Mutating a nanobody against a YafQ family toxin

The target is a YafQ family toxin of a type II toxin-antitoxin system from Actinomycetota.

Target sequence: MLLPEYTPAFARDIKKLQKKRVNLEHLKSVTELILENSPDSMEELRRRHRMHTLKGNWAGAKECHVANAGDWLLIWRTSKTHAYFLRTGTHDDLF

Starting nanobody, numbered sequentially rather than by an antibody scheme: EVQLVESGGGTVQPGGSLRLSCEVSGTIRGVLFMGWDRQAPGKQRELVATIFNDKDTDYADSVKGRFAISRDKDKNTVYLEMNNLKPEDTAVYYCDVLYVDRKTYFFTDSWGQGTQVTVSS

Folding the sequences together gives this model.
């Protein structure tokens, strides 16, 4: 299980979602899968959340879709011991 | 589990001032942001002010220039200085926190029970 680091940018993104009255339960569930970091949790991220590795300015970071409906992304990086939660929101907000 | 305790509410005349405080206690690893919401009778809950762990702040347009949020990091306490209060500021004010749970390491949001602010002539 990885230890989380939640960046200041991530915290601001969460506040923006709260301001829009977005239910955060889907995001919490996805962060649990990332922190679990098991073969099963990674397969669920790939299959259900379209997890993939970003390129360019975000090289080495991963992205997934938080919920089946809407335009809601999560961007993070991992080390051997930690998951660094970087950004969450719409693709227009993040890119 | 965490407990949020708001205080400082009350009744004031228009143009008056109040200072709200909220102390967050419990088993947490850290706080990502603290803030205040409010809900007036018959209206939706409105975000009022937020202070982030890097001390950046955000305010609703309706309170800019009149309200100031601050934080005492040593006690996990957030304050709201409310100046030049107007009748439309009448509401129950709720303390709001996003924190990291000490046991699970997940982020969690929580709200207090609220404190009444009434602005009446």
């Amino acid at each position: 299980m990885l230890l989380p680091e939640y960046t200041p940018a991530f915290a601001r993104d969460i506040k923006k979602l709260q301001k829009k009255r977005v239910n955060l339960e889907h995001l919490k569930s996805v962060t649990e899968l990332i922190l679990e970091n098991s073969p099963d949790s990674m397969e669920e991220l790939r299959r259900r959340h379209r997890m993939h590795t970003l390129k360019g300015n975000w090289a080495g970071a991963k992205e997934c879709h938080v919920a089946n409906a809407g335009d809601w992304l999560l961007i993070w990086r991992t080390s051997k011991t930690h998951a660094y939660f970087l950004r969450t929101g719409t693709h227009d907000d993040l890119f | 589990e965490v407990q949020l305790v708001e205080s400082g509410g009350g009744t004031v005349q228009p143009g008056g001032s109040l200072r709200l405080s909220c102390e967050v206690s419990g088993t947490i690893r850290g706080v990502l942001f603290m803030g205040w919401d409010r809900q007036a009778p018959g209206k939706q809950r409105e975000l009022v002010a937020t202070i982030f762990n890097d001390k950046d702040t955000d305010y609703a347009d309706s309170v800019k220039g009149r309200f100031a949020i601050s934080r005492d990091k040593d006690k996990n306490t957030v304050y709201l200085e409310m100046n030049n209060l107007k009748p439309e500021d009448t509401a129950v004010y709720y303390c709001d926190v996003l924190y990291v749970d000490r046991k699970t390491y997940f982020f969690t949001d929580s709200w207090g029970q609220g404190t009444q602010v009434t602005v009446s002539s």

All structures and effects described here are computed predictions, not measurements, and real binding may differ.

Consider phenylalanine 33 to glutamate, in the binder's CDR1. Relative to the starting design, predicted affinity is neither raised nor lowered. The ring lies against Ala11, Ile14, Lys15 and Gln18 of a target helix, whereas glutamate reaches only Lys15 and forms a salt bridge with it. The charge pair may compensate for the lost nonpolar contact. The starting design remains the template, the best design so far, on which each step is made.

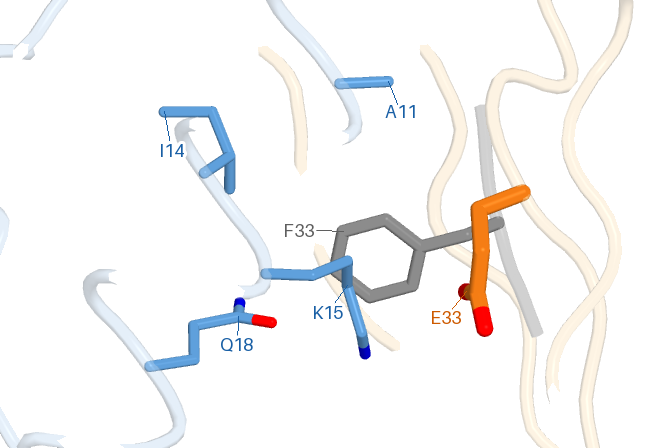
Phenylalanine 33 to glutamate, with the old side chain gray, the new one orange, and target residues Ala11, Ile14, Lys15 and Gln18 blue. Each close-up shows one of several predicted models, with close polar atoms joined by dashes; only those that persist from model to model count as bonds in the text.

What leucine 32 to valine does, in essence, is leave predicted binding as it was. The shorter CDR1 side chain loses its hold on target Tyr6. Other contacts shift in both directions: binder Phe52 gains target Pro8, for example, while binder Asp54 loses its salt bridge to target Arg12. The template keeps leucine.

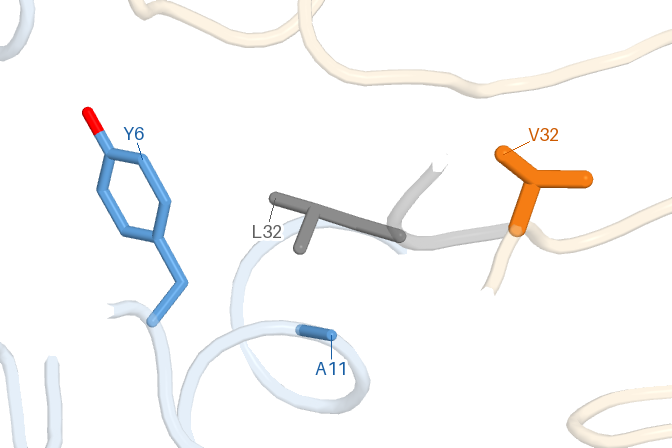
Leucine 32 to valine, with target Tyr6 and Ala11.

The phenylalanine 106 to serine variant shows better predicted binding. In CDR3, the ring rests against target Glu32 and Leu35. Serine keeps only the Glu32 contact, and the neighboring binder residue Phe107 now reaches target Leu24. A small polar group plausibly suits the acidic glutamate better and may give the loop room to settle. This variant becomes the template.

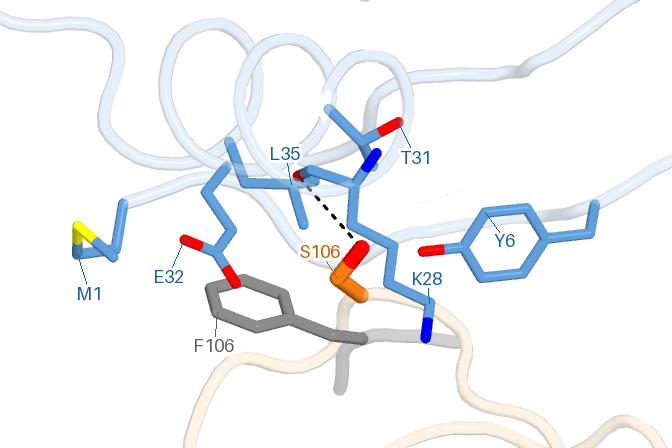
Phenylalanine 106 to serine, with target residues including Lys28, Glu32 and Leu35.

Phenylalanine 52 to glutamate, together with tyrosine 105 to leucine, amounts to a large loss for predicted binding. Phe52 in CDR2 covers target Ala11, Arg12 and Lys15, but glutamate only grazes that helix, and binder Asp56 loses a salt bridge to Arg12. In CDR3, Leu105 gives up target Leu3 while retaining Pro4 and the backbone hydrogen bond to Tyr6. The disruption looks greater at position 52, although this step cannot separate the mutations. Neither is kept.

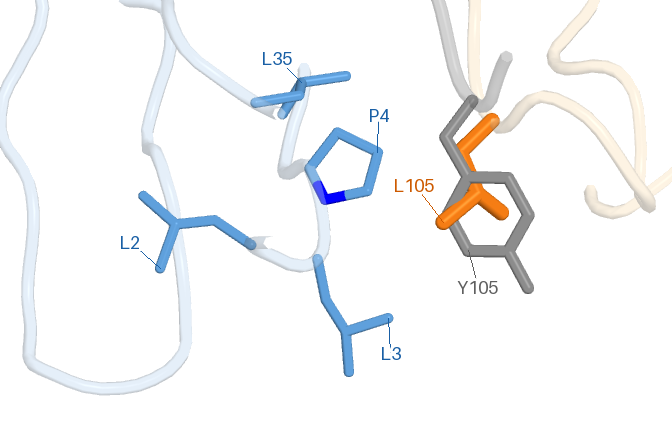
Tyrosine 105 to leucine, with target Leu2, Leu3, Pro4 and Leu35.

According to the structural model, aspartate 58 to glutamate leaves binding to the target unaffected. Either acid at this CDR2 position forms a salt bridge with target Lys19, whose flexible side chain can presumably accommodate the extra length. The template is unchanged.

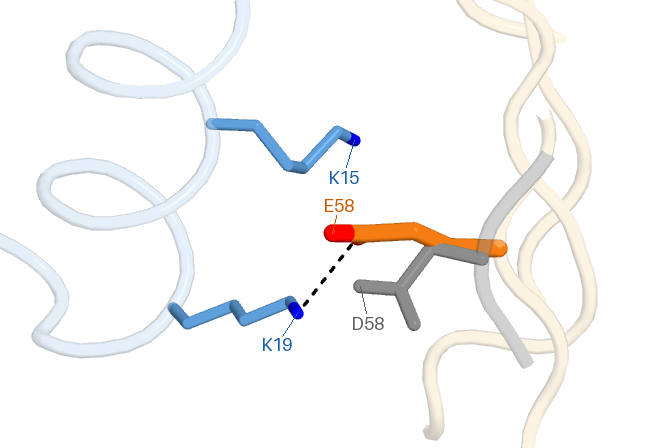
Aspartate 58 to glutamate, with target Lys15 and Lys19.

Consider glycine 30 to arginine together with aspartate 56 to glycine. Relative to the template, predicted affinity is raised. Gly30 in CDR1 has no lasting contact with the target, whereas arginine forms a salt bridge with Glu5 on a target strand. In CDR2, position 56 gives up its salt bridge to target Arg12 and now hardly reaches it. The new charge pair may be worth more than the old one, or glycine may relax the loop. Both mutations enter the template, with their separate contributions unknown.

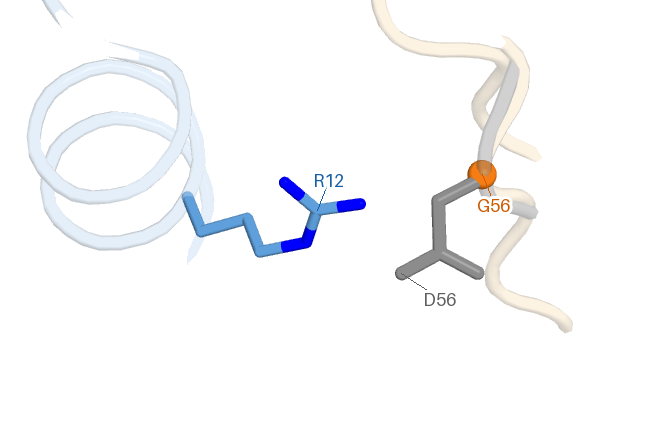
Aspartate 56 to glycine, with target Arg12.

The effect of glycine 56 to tyrosine is to leave modelled binding where it was. The ring lies along target Arg12, restoring a contact that glycine scarcely makes. Added contact here evidently need not bring a benefit, and glycine stays.

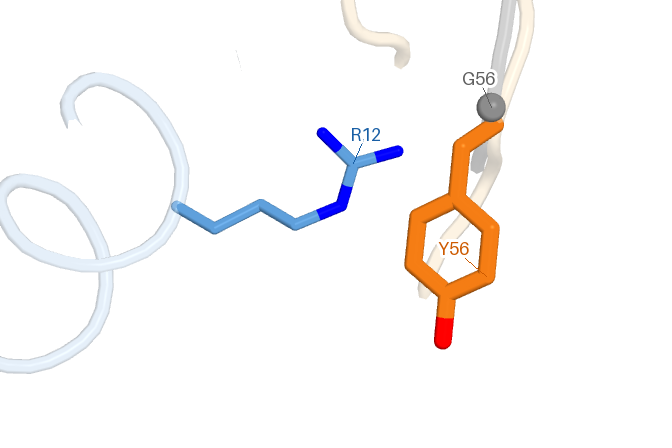
Glycine 56 to tyrosine, with target Arg12.

The variant combining valine 31 to isoleucine and tyrosine 105 to histidine shows unchanged predicted binding. Neither residue at CDR1 position 31 engages the target steadily. Histidine, like tyrosine, lies against target Leu3 and Pro4 and keeps the backbone hydrogen bond to Tyr6, so the interface is much the same. Neither mutation is adopted.

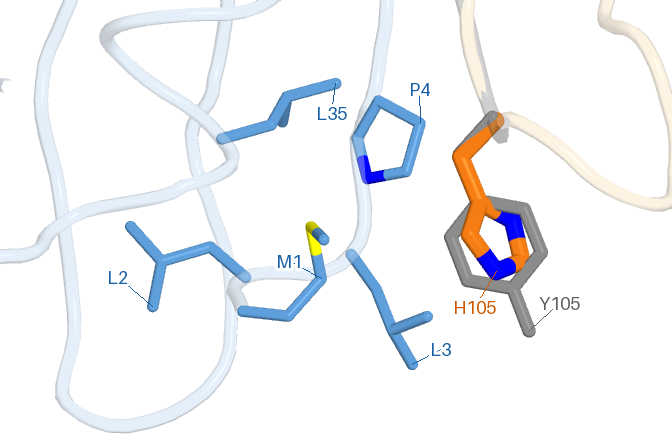
Tyrosine 105 to histidine, with target residues including Leu3 and Pro4.

Leucine 98 to histidine, paired with tyrosine 105 to phenylalanine, counts as a loss for predicted binding. Phe105 preserves the contacts of the tyrosine. Leu98, also in CDR3, touches target Ile14, but histidine leaves that residue and only brushes Gln18. Binder Phe33 and Asp109 lose their contacts with target Gln18, and binder Asp96 its salt bridge to target Lys15. A polar ring at a nonpolar site is the likelier cause, though it is not tested alone. The template stands.

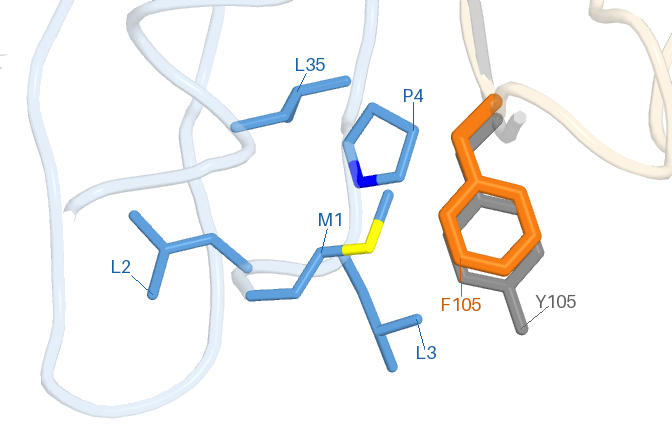
Tyrosine 105 to phenylalanine, with target residues including Leu3 and Pro4.

In the structural model, tyrosine 105 to asparagine has no appreciable effect on binding. Asparagine loses target Leu3 but keeps Pro4 and the backbone hydrogen bond to Tyr6, which requires no particular side chain. Leucine has the same contacts here, which points to glutamate 52 as the source of the earlier large loss. Tyrosine is retained.

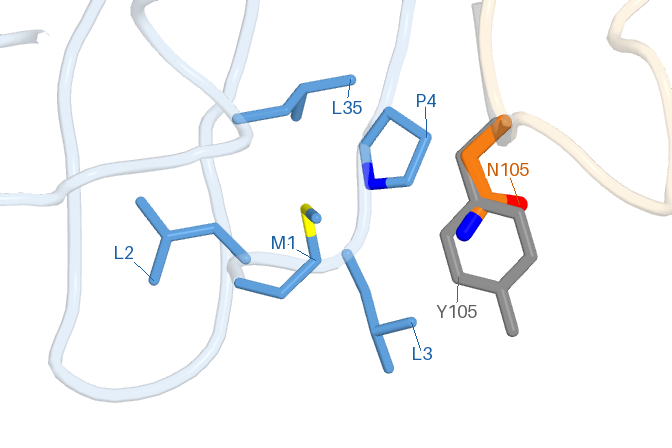
Tyrosine 105 to asparagine, with target residues including Leu3 and Pro4.

Consider lysine 103 to alanine with phenylalanine 107 to tryptophan, both in CDR3. Expected affinity is about that of the template. Position 103 makes no stable target contact before or after. Phe107 sits among target Tyr6, Phe10, Ile14, Leu24, Leu27, Lys28 and Thr31. Tryptophan keeps most of this largely nonpolar patch, losing Phe10 and forming a hydrogen bond to Thr31. The site appears to accept a larger ring without rewarding it, and the pair is set aside.

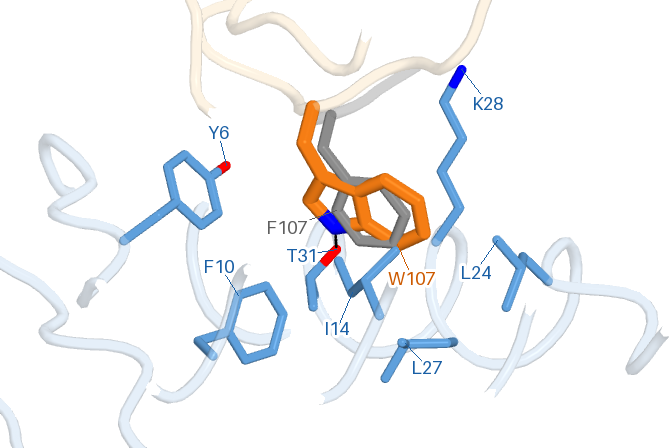
Phenylalanine 107 to tryptophan, with target Tyr6, Phe10, Ile14, Leu24, Leu27, Lys28 and Thr31.

What phenylalanine 52 to aspartate does is sharply reduce predicted binding. The ring's contacts with target Ala11, Arg12 and Lys15 vanish, as do the salt bridges from binder Asp54 to Arg12 and binder Asp96 to Lys15. An acid might seem a natural partner for this basic helix, but arginine and lysine also have long hydrocarbon stems. A ring can cover those stems, and neither aspartate nor glutamate appears able to replace it. Phenylalanine stays.

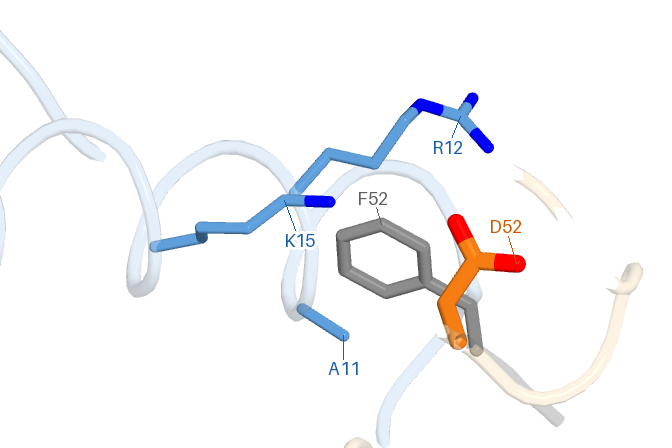
Phenylalanine 52 to aspartate, with target Ala11, Arg12 and Lys15.

The variant with tyrosine 105 to tryptophan and serine 106 to arginine shows essentially unchanged binding in the model. Tryptophan reproduces the contacts of tyrosine. Arginine replaces the serine's hydrogen bond to target Glu32 with a salt bridge, while binder Phe107 loses target Leu24. That contact is also absent with phenylalanine at 106, so bulk there may carry a cost that offsets the charge pair. Neither mutation is kept.

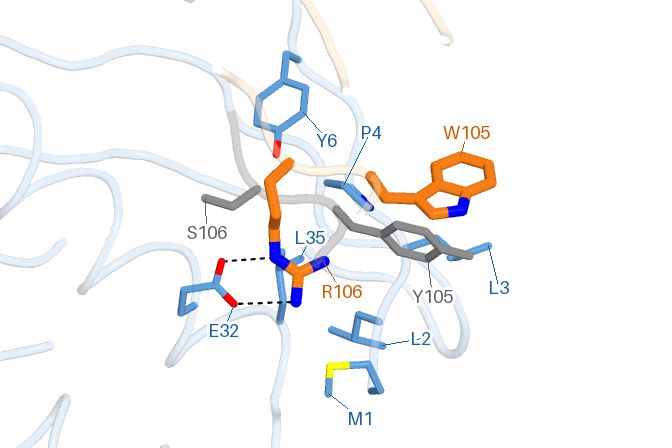
Tyrosine 105 to tryptophan and serine 106 to arginine, with target residues including Leu3, Pro4, Tyr6 and Glu32.

Taken together, leucine 98 to phenylalanine and aspartate 109 to serine are neutral for predicted binding. Phe98 keeps target Ile14 and adds Leu24, while Ser109, further along CDR3, loses the hydrogen bond to target Gln18. Binder Phe107 also slips away from target Phe10 and Ile14. The gains and losses may cancel, and the template is unchanged.

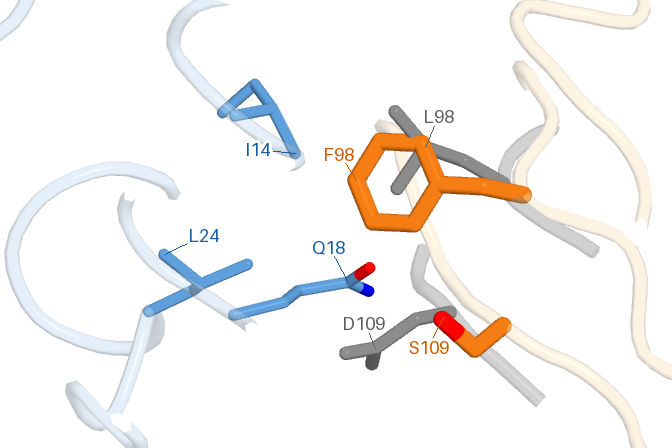
Leucine 98 to phenylalanine and aspartate 109 to serine, with target Ile14, Gln18 and Leu24.

According to the structural model, phenylalanine 107 to leucine leaves binding about the same. Of the broad target patch under the ring, leucine touches only Tyr6. Hydrogen bonds from binder Tyr105 to target Tyr6 and from binder Asp109 to target Gln18 also disappear. The contacts do not explain why this costs so little. The template keeps phenylalanine.

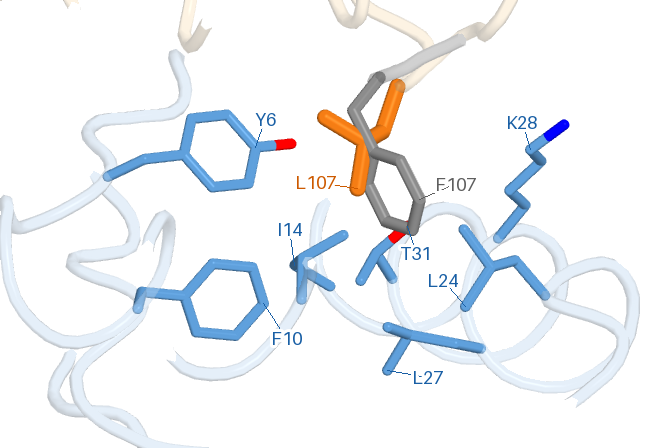
Phenylalanine 107 to leucine, with target Tyr6, Phe10, Ile14, Leu24, Leu27, Lys28 and Thr31.

Consider phenylalanine 33 to tyrosine along with aspartate 109 to leucine. Predicted affinity rises above that of the template. Tyr33 still covers target Ala11, Ile14 and Lys15 and now forms a hydrogen bond to Gln18. Leu109 exchanges the aspartate's hydrogen bond to Gln18 for close contact with both that residue and target Leu24. Binder Leu47 also reaches Gln18, and binder Asp96 trades its salt bridge with target Lys15 for a hydrogen bond to Gln18. The gain may come from enclosing this glutamine while satisfying its amide, but neither mutation can be credited alone. Both are carried forward.

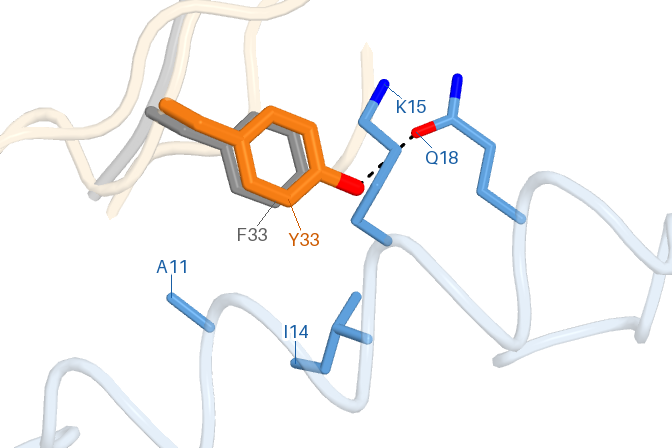
Phenylalanine 33 to tyrosine, with target Ala11, Ile14, Lys15 and Gln18.

What aspartate 58 to alanine does is leave computed binding as it was. The salt bridge to target Lys19 is lost, and alanine makes no steady contact in its place. Since lengthening and removing the acid are both neutral, this bridge probably contributes little, as is common where water competes for the charges. Aspartate remains.

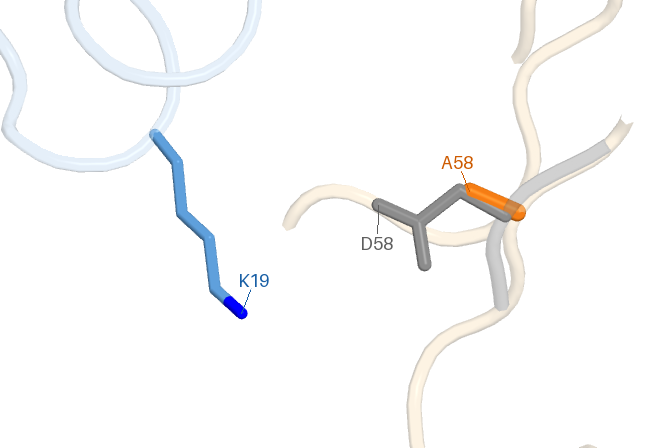
Aspartate 58 to alanine, with target Lys19.

The variant carrying glycine 56 to arginine and tyrosine 105 to tryptophan shows unchanged predicted binding. Arg56 lies against target Arg12, where repulsion between like charges may offset any value in the added contact. Trp105 again keeps target Leu3, Pro4 and the backbone hydrogen bond to Tyr6. Neither mutation is adopted.

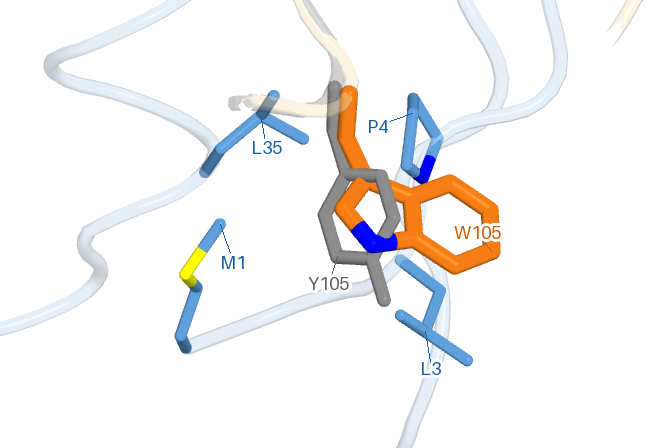
Tyrosine 105 to tryptophan, with target Met1, Leu3, Pro4 and Leu35.

The best design overall carries glycine 30 to arginine, phenylalanine 33 to tyrosine, aspartate 56 to glycine, phenylalanine 106 to serine and aspartate 109 to leucine. It is predicted to bind far better than the starting nanobody, and its interface is modelled with confidence.

Final sequence: EVQLVESGGGTVQPGGSLRLSCEVSGTIRRVLYMGWDRQAPGKQRELVATIFNDKGTDYADSVKGRFAISRDKDKNTVYLEMNNLKPEDTAVYYCDVLYVDRKTYSFTLSWGQGTQVTVSS

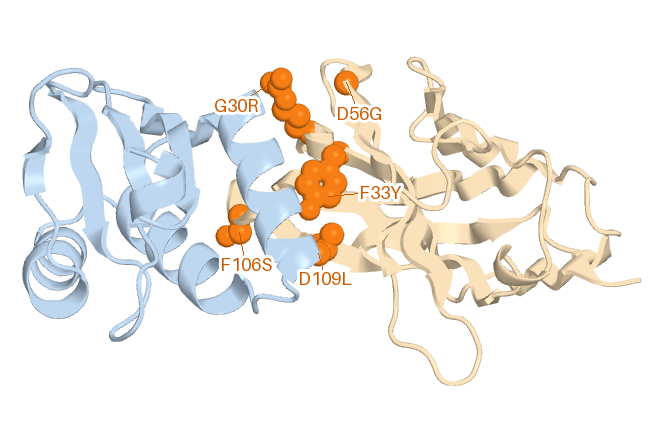
The final complex, with the target pale blue, the binder pale orange, and side chains that differ from the start as orange spheres.

Against this target, the predictions favor aromatic and nonpolar cover for the helix that bears Ala11, Arg12, Ile14, Lys15 and Gln18. Binder Phe52 has the clearest support. A nonpolar residue at binder position 98 appears to suit target Ile14, and binder Tyr33 and Leu109 are favored as a pair around target Gln18. Binder Phe107 fills the adjoining nonpolar patch, although tryptophan and leucine are tolerated.

Around this core, the predictions favor a small polar residue at binder position 106, beside target Glu32, and the combination of binder Gly56 with Arg30, which pairs with target Glu5. Binder position 105 holds the target strand through a backbone hydrogen bond and accepts varied side chains, and the charge at position 58 is dispensable. The changes to avoid are an acid in place of the ring at binder position 52, however basic the nearby target surface, a return to phenylalanine at 106, and probably histidine at 98.